# Fitting a minibinder to a phosphopantetheinyl transferase

A methionine sits at the very start of the target's chain, offering a binder both a greasy side chain and the end of a β-strand. The target is a 4'-phosphopantetheinyl transferase superfamily protein from Mycoplasmatota, possibly just one domain of it, and the binder is an 89-residue miniprotein. All structures and binding effects described here are computed, not measured.

Target sequence: MNIGVDLVELNRFSSKNEKFFKRFMHEEEFAKFSQLNSKNQKIVYAASIWGIKEAMFKADNNYAKFAEFYIQRDENDQFWVHPNFDITISHTGRLLVAIVSKKNK

Starting binder: MSRRVLRLMAKALLAAAAGNRKEAKRIEAELRKAMKGESKSVRKVVEPFLEAVEEVAEAGGPQAVSMRITANDDDDGDSVTVSVTIEEQ

Here is the predicted structure of the unmutated complex.
């Protein structure tokens, strides 16, 4: 069983340009990111994507090319989902924690 | 590993990193109770994670934390690999 953990400061994603986000966002993730209406929503979304992908890479080094894969929301837009990982996010104030657990076959 | 255990792990680390030691300890107790229904592999992963949470709480401030924890089920001794990085902000 492999887990990855990443602790992220939200303000790392403030005042960044489009090129910065495209380095780690898949095209589908960037499209959704661009549709978000508030700066805070954009920051939390970006930090979530980054934290999850860092955690996924730590749990499985095959996930090194962040822009080449995407993570989805479930049908009710409540949880992050991926076929190979159980994913959780928690954030408060300026901090966000991402934890992923690689699913066993 | 159940979603509840993952959620409690994330909440415990977040509380510790935010400097809220009382909340972190409360969540650790809840997590240890939830672990009783989990497999041996899960417990072997969660125990070193909680040791790292305690280190974060003792550091007394916000920190960058990065962890990789691996438990292999194929060994009778079960190997656990823990990598914890704590960075000053």
């Amino acid at each position: 069983m492999n887990i990855g953990v990443d602790l992220v400061e939200l303000n790392r994603f403030s005042s960044k340009n489009e090129k910065f986000f495209k380095r780690f966002m898949h095209e589908e993730e960037f499209a959704k990111f661009s549709q978000l209406n508030s700066k805070n929503q954009k920051i939390v979304y970006a930090a979530s994507i980054w934290g999850i992908k860092e955690a996924m890479f730590k749990a499985d080094n095959n996930y090194a090319k962040f822009a080449e894969f995407y993570i989805q929301r479930d049908e009710n837009d409540q949880f992050w989902v991926h076929p190979n990982f159980d994913i959780t996010i928690s954030h408060t104030g300026r901090l966000l924690v991402a934890i992923v657990s690689k699913k066993n076959k | 590993m159940s979603r509840r255990v993952l959620r409690l792990m994330a909440k415990a680390l977040l509380a510790a990193a935010a400097g809220n030691r009382k909340e972190a300890k409360r969540i650790e107790a809840e997590l240890r109770k939830a672990m009783k229904g989990e497999s041996k592999s899960v417990r072997k992963v969660v125990e070193p994670f909680l040791e790292a949470v305690e280190e974060v709480a003792e550091a007394g401030g916000p920190q960058a934390v990065s962890m990789r924890i691996t438990a292999n089920d194929d060994d009778d001794g079960d190997s656990v690999t823990v990598s914890v990085t704590i960075e000053e902000q």

In the starting model, the binder's first strand pairs with the beginning of the target's chain. Its first helix lies across the target's sheet, over Thr88, Val97 and Ile99, while its third helix covers target Met1, Ile3 and Val5. Each candidate is made from the best design so far and compared with it.

## The helices and the paired strand

Leu13Phe replaces a leucine in the first helix that rests on target Val97. The candidate scores below the starting design. The ring also reaches target Val5 and Leu7, but binder Arg3 loses its hydrogen bond to the backbone of target Ile87. The extra bulk may nudge the helix out of place.

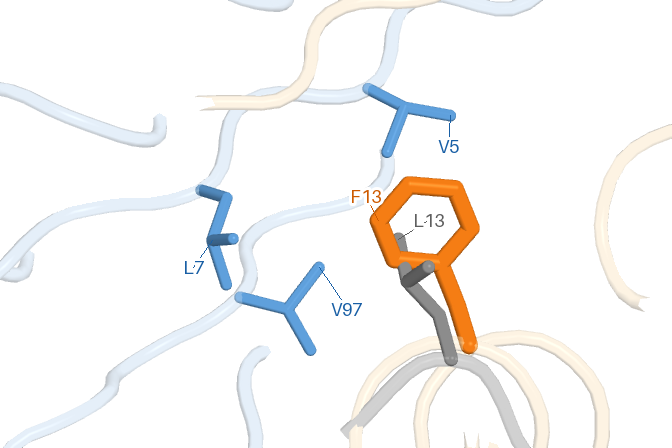
Leu13Phe beside target Val5, Leu7 and Val97, with the old side chain gray, the new one orange and the target's residues blue. The close-ups each come from a single predicted structure, whose polar contacts are dashed; the text counts only contacts that most of the models share.

Ile69Leu changes a strand residue that makes a backbone hydrogen bond with target Ile3. It scores above the start and becomes the best design so far. Leucine keeps the bond and adds side-chain contact with Ile3, although binder Leu6 loses touch with target Thr88. Branching farther from the backbone seems to suit this hydrophobic neighbor.

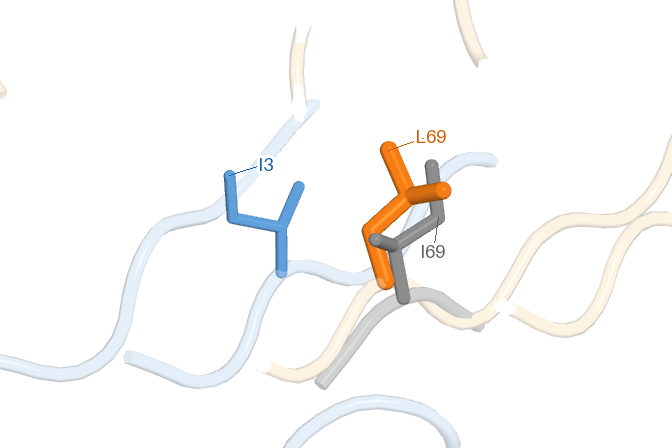
Ile69Leu next to target Ile3.

Ser41His/Phe49Leu/Leu69Asn alters a serine grazing target Met1, a phenylalanine against target Ile99 and the new leucine on target Ile3. This scores far below the best design so far, with no reliable binding position predicted. Shrinking one hydrophobic side chain and making another polar could weaken the packing, but the effects cannot be separated.

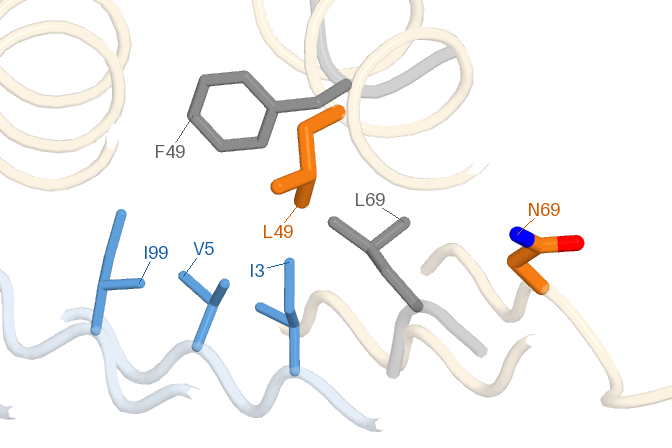
Phe49Leu and Leu69Asn with target Ile3, Val5 and Ile99.

In Leu13Ala/Leu14Ile/Val42Met, the original residues touch target Val97, a pocket formed by target Ser90, His91, Thr92, Leu95 and Val97, and target Met1, respectively. The result scores far below, and the binder's placement becomes uncertain. Trimming one leucine while reshaping its neighbor may undermine the helix's seat.

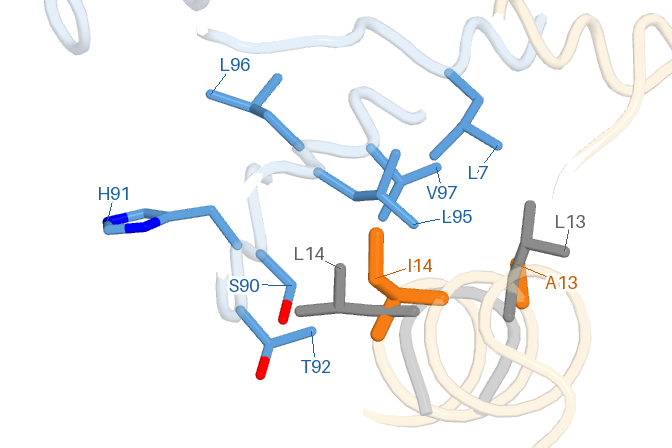
Leu13Ala and Leu14Ile near target Ser90, His91, Thr92, Leu95 and Val97.

Leu13Met/Leu14Tyr/Val42Ala changes those same contacts with the target's Val97, pocket and Met1. It too scores far below, without a dependable model of the complex. Tyrosine may be too large for the pocket, though either accompanying mutation could contribute.

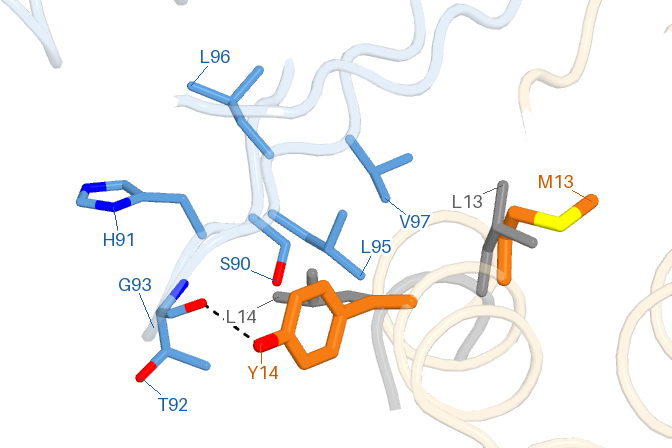
Leu13Met and Leu14Tyr near target Ser90, Thr92, Leu95 and Val97.

Leu13Met alone swaps the leucine on target Val97 for an unbranched chain. The candidate scores below the best design so far. Methionine still touches Val97, so the contacts don't explain the drop; its greater flexibility may be a cost. The loss is smaller than in the triple mutation, suggesting that the other two changes added to that one.

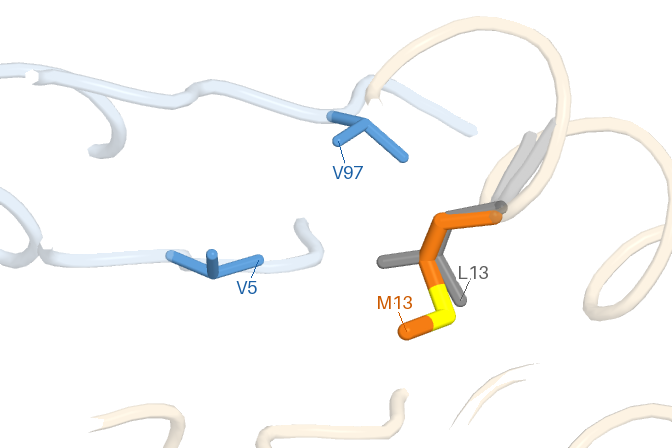
Ala-neighboring helix position 13, showing Leu13Met with target Val5 and Val97.

At the end of the paired strand, Ala71Phe replaces an alanine whose backbone hydrogen-bonds to target Met1. This scores below. The bond disappears and the ring finds no lasting contact, so the likely cost is the lost pairing.

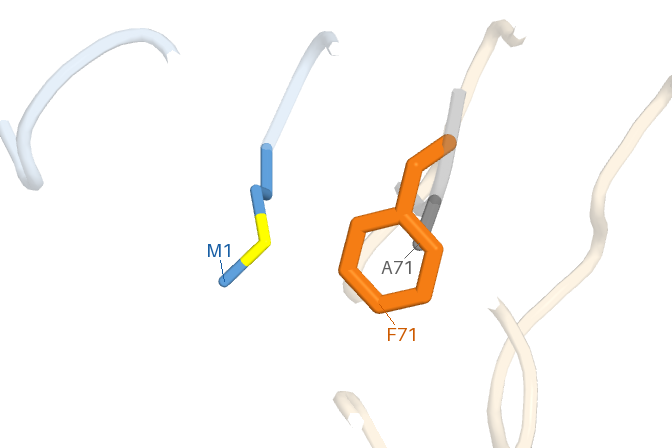
Ala71Phe beside target Met1.

Leu13Tyr puts a ring with a hydroxyl where leucine meets target Val97. It scores far below. Like phenylalanine, tyrosine extends to target Val5 and Leu7, and binder Leu6 picks up target Thr88 and Ile99. More contact is evidently not enough: the ring may crowd the patch, whose nonpolar side chains offer the hydroxyl no partner.

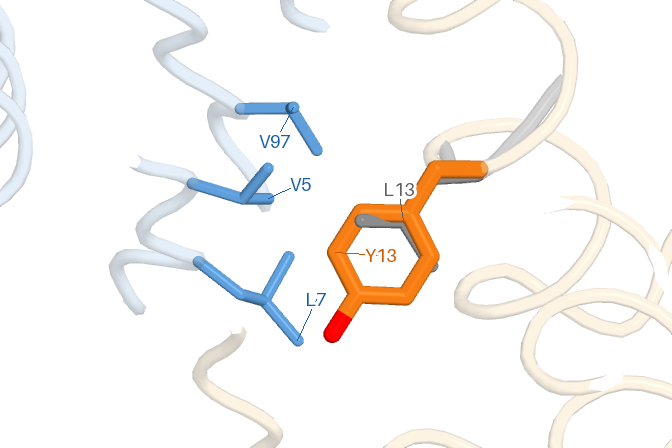
Leu13Tyr against target Val5, Leu7 and Val97.

Ala10Ile enlarges a small helix residue lying on target Ile99. The candidate scores far below, and no convincing docking arrangement emerges. The helix probably runs too close to the sheet here to admit a branched side chain.

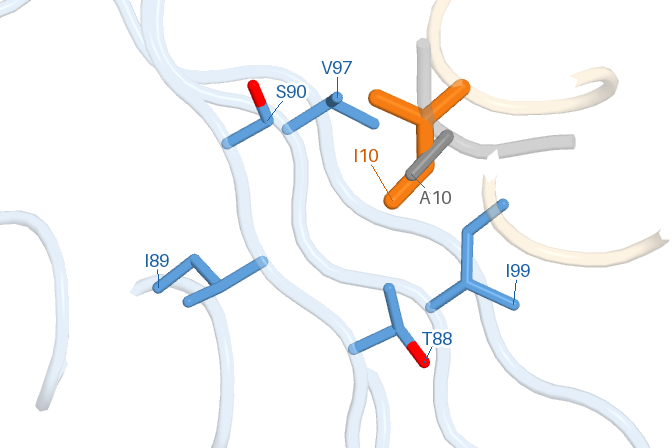
Ala10Ile with target Thr88, Ser90, Val97 and Ile99.

## The ends of the strand and the helix beside it

Ala71Asn puts a polar side chain on the residue paired with target Met1. It scores about level with the best design so far and is not kept. The backbone bond survives, and binder Leu6 regains target Thr88. Preserving the pairing appears to matter more here than having a nonpolar side chain.

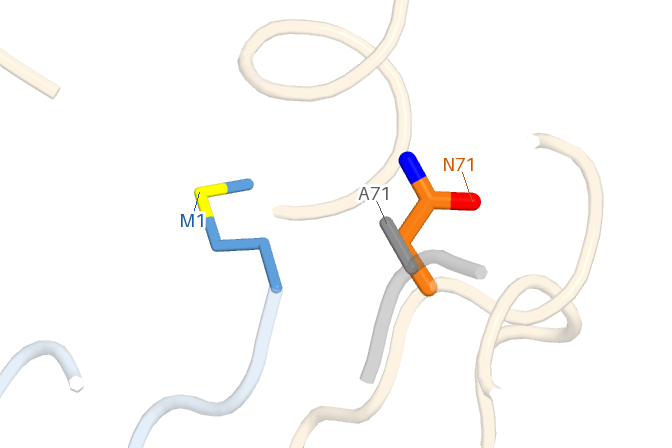
Ala71Asn beside target Met1.

Pro62Ser changes the loop leading into the strand, where proline only brushes target Glu9. This scores above and is carried forward alongside Leu69. Serine itself merely skims target Leu7 and Leu95, but binder Thr70 now hydrogen-bonds to target Asn2, Ser66 leans on target Lys58, and Leu6 meets target Thr88. Removing proline's rigid ring may let the strand settle.

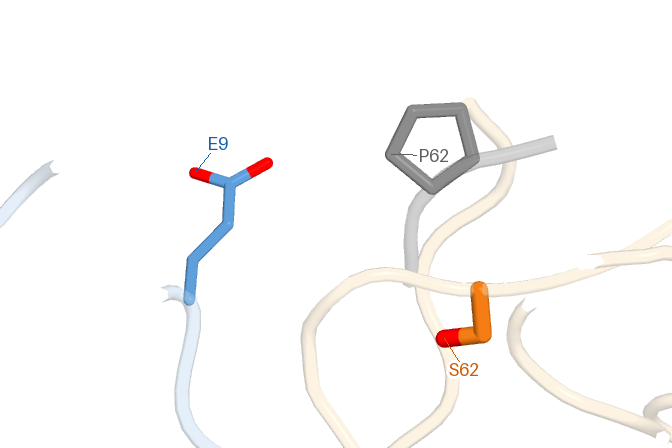
Pro62Ser near target Glu9.

Arg3Lys/Leu6Asn/Leu13Phe runs along the first helix. In the current model, the arginine lightly touches target Phe79 and Ile87, Leu6 covers target Thr88 and Ser101, and Leu13 sits on target Val97. The combination scores far below, with no trustworthy placement. Leu13Phe was already unfavorable alone, and a polar residue at position 6 may remove further packing.

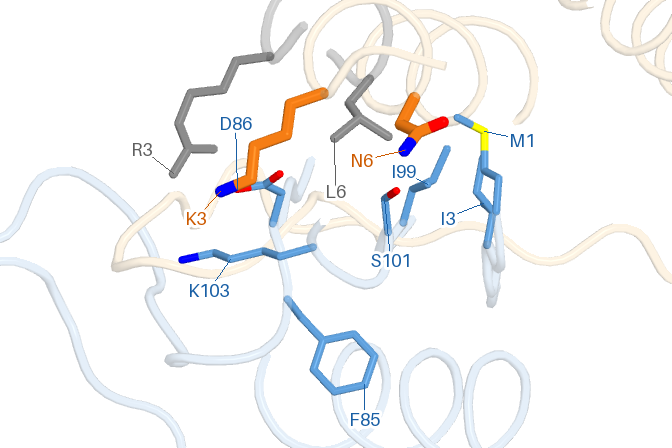
Arg3Lys and Leu6Asn, laid onto the earlier design's pose, near target Asp86, Ile99 and Ser101.

Leu14Ile/Leu69Ala/Gln89Phe changes the leucine in the target's pocket, the leucine on target Ile3, and a terminal glutamine with no stable contact here. It scores far below. Isoleucine gains target Leu96 but leaves Ser90 and His91, alanine hardly reaches Ile3, and phenylalanine only grazes target Glu9. Hydrogen bonds from binder Met67 to target Val5 and Thr70 to target Asn2 also vanish, suggesting that both helix and strand fit less well.

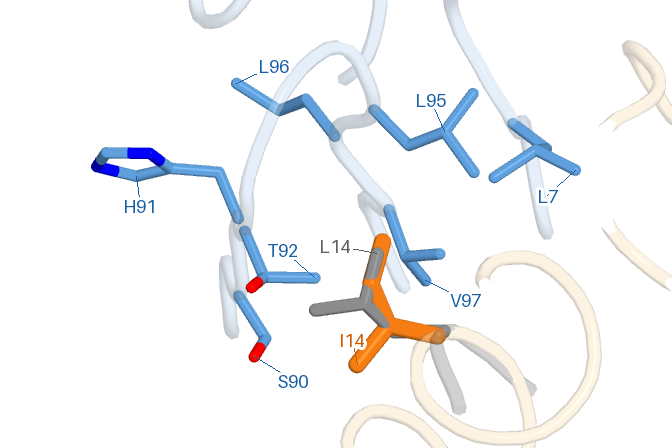
Leu14Ile with target Ser90, His91, Thr92, Leu95, Leu96 and Val97.

Val45Ile/Ser62Val/Ala71Tyr replaces a third-helix valine on target Met1 and Ile3, the loop serine near target Leu7 and Leu95, and the alanine paired with Met1. The candidate scores far above and becomes the best design so far. Ile45 rests on Ile3, Val62's backbone hydrogen-bonds to target Arg94, and Tyr71 keeps the Met1 pairing that phenylalanine lost. Binder Leu13 gains target Leu7 and Ser66 bonds to target Lys58, while Phe49 leaves target Val5. The interface may settle better as a whole, but no single mutation can take the credit.

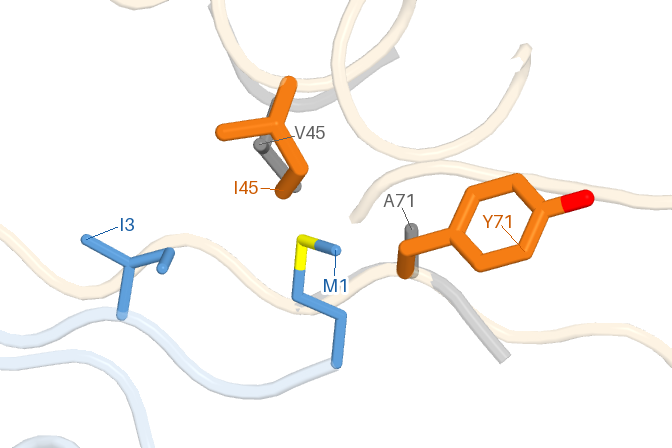
Val45Ile and Ala71Tyr with target Met1 and Ile3.

Val65Ser changes a strand residue that meets target Leu7 through both a backbone hydrogen bond and its side chain. It scores far below. Serine holds no steady contact and the binder shifts, losing Leu13 on target Leu7, Gln63 on target Glu9 and Ser66's bond to target Lys58. Valine favors strands and suits a greasy neighbor, so it probably anchors this end.

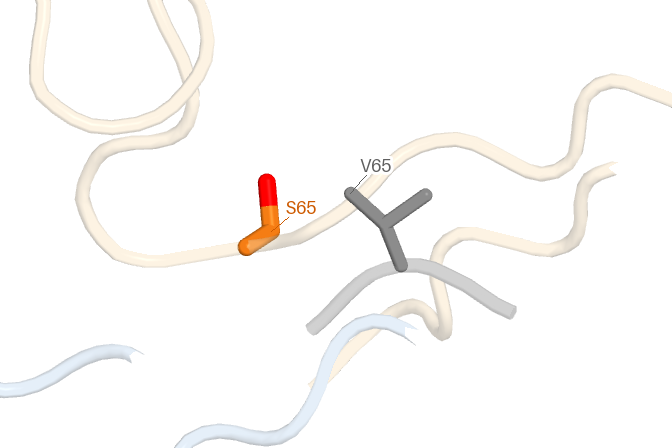
Val65Ser, with the old binder laid onto the new pose and no target residue close enough to draw.

## The first helix across the sheet

Arg3Leu/Met9Ile/Leu14Gly removes an arginine that now lies on target Phe79 and bonds to target Ile87's backbone, a methionine at the edge of target Ile99, and the leucine in the pocket. This scores far below, leaving the binder's position unresolved. Glycine would empty the pocket and leucine cannot make arginine's side-chain bond, though their shares of the loss are unknown.

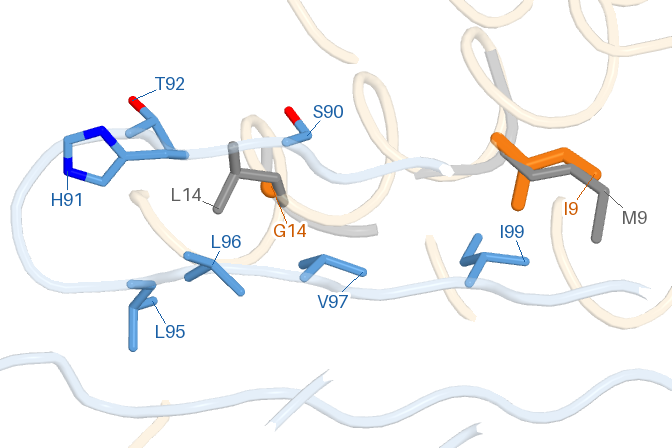
Met9Ile and Leu14Gly near target Ser90, Thr92, Leu95, Val97 and Ile99.

Ala10Trp puts the largest side chain where alanine touches target Ile99. It scores far below. Tryptophan spreads onto target Ser90 and Val97, and binder Ala17 gains a backbone bond to target Arg94. However, binder Arg3, Leu6 and Leu13 lose target Phe79, Asp86 and Val97, respectively. As with isoleucine, the gap seems too tight, and the ring may pry the helix away.

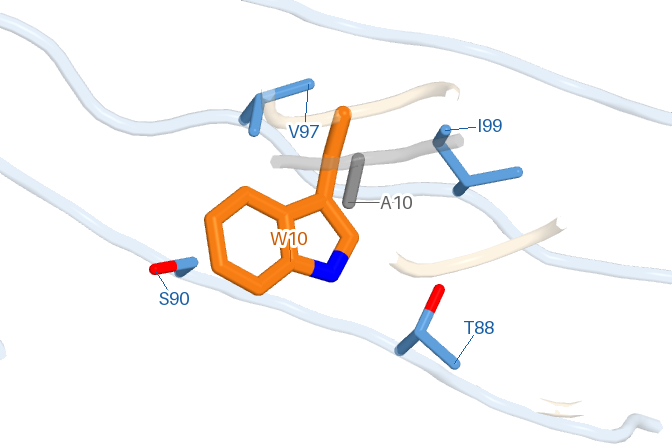
Ala10Trp against target Thr88, Ser90, Val97 and Ile99.

Leu13Ile rearranges the branching of a side chain now touching target Leu7 and Val97. It scores about the same and is not kept. Isoleucine meets both only lightly, while binder Leu14 adds target Leu96. A branched side chain of leucine's size appears to be tolerated.

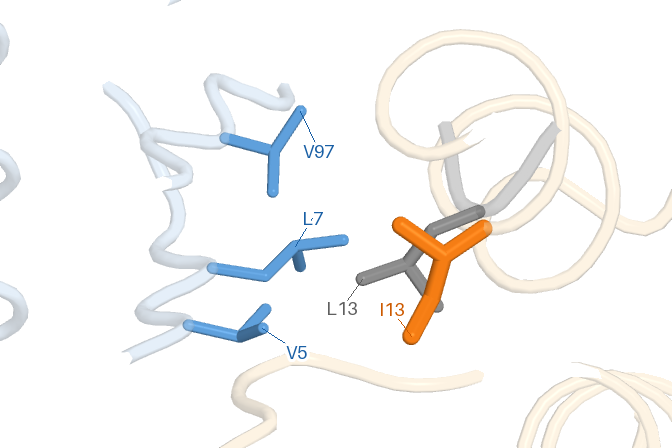
Leu13Ile with target Val5, Leu7 and Val97.

Ala17Gly strips the methyl group from a residue in faint contact with target Leu7, Arg94 and Leu95. The outcome is essentially unchanged, and alanine stays. Glycine's backbone bonds to Arg94 and binder Val62 gains Leu7, while Arg3 loses target Phe79. These changes may offset one another.

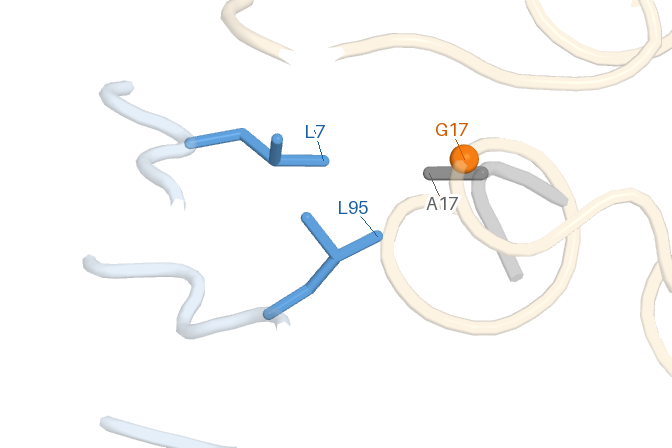
Ala17Gly near target Leu7 and Leu95.

## The whole interface

The best design overall carries Val45Ile/Pro62Val/Ile69Leu/Ala71Tyr, having reached Val62 by way of serine. It scores far above the start, and its interface is predicted with confidence.

Final binder: MSRRVLRLMAKALLAAAAGNRKEAKRIEAELRKAMKGESKSVRKIVEPFLEAVEEVAEAGGVQAVSMRLTYNDDDDGDSVTVSVTIEEQ

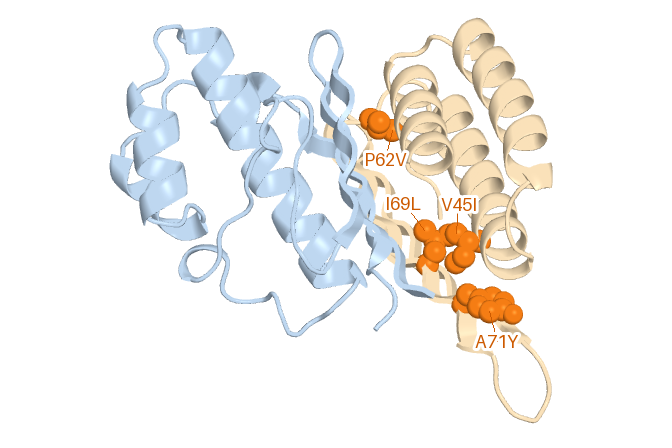
The final complex, with the target pale blue, the binder pale orange and side chains that differ from the start as orange spheres.

The predictions favor an unbroken strand pairing, with binder positions 63, 65, 67, 69 and 71 bonded to the backbones of target Glu9, Leu7, Val5, Ile3 and Met1. Along it, they favor valine at 65 over serine, leucine at 69, and a residue at 71 that preserves the pairing, as alanine, asparagine and tyrosine do in these models. Polar side chains at 66, 68 and 70 meet target Lys58 and Asn2, and the preceding loop fares better without proline at 62.

On the first helix, the predictions favor small alanine at 10 and leucine or isoleucine at 13. Arg3, Leu6 and the pocket-filling Leu14 look worth keeping, although they were changed only in combinations. The same caution applies to the third helix, where hydrophobic Val42, Ile45 and Phe49 cover target Met1, Ile3 and Ile99. The changes to avoid are added bulk at 10, rings or methionine at 13, and anything that loosens the strand. For this target, the models reward a close fit over a longer reach.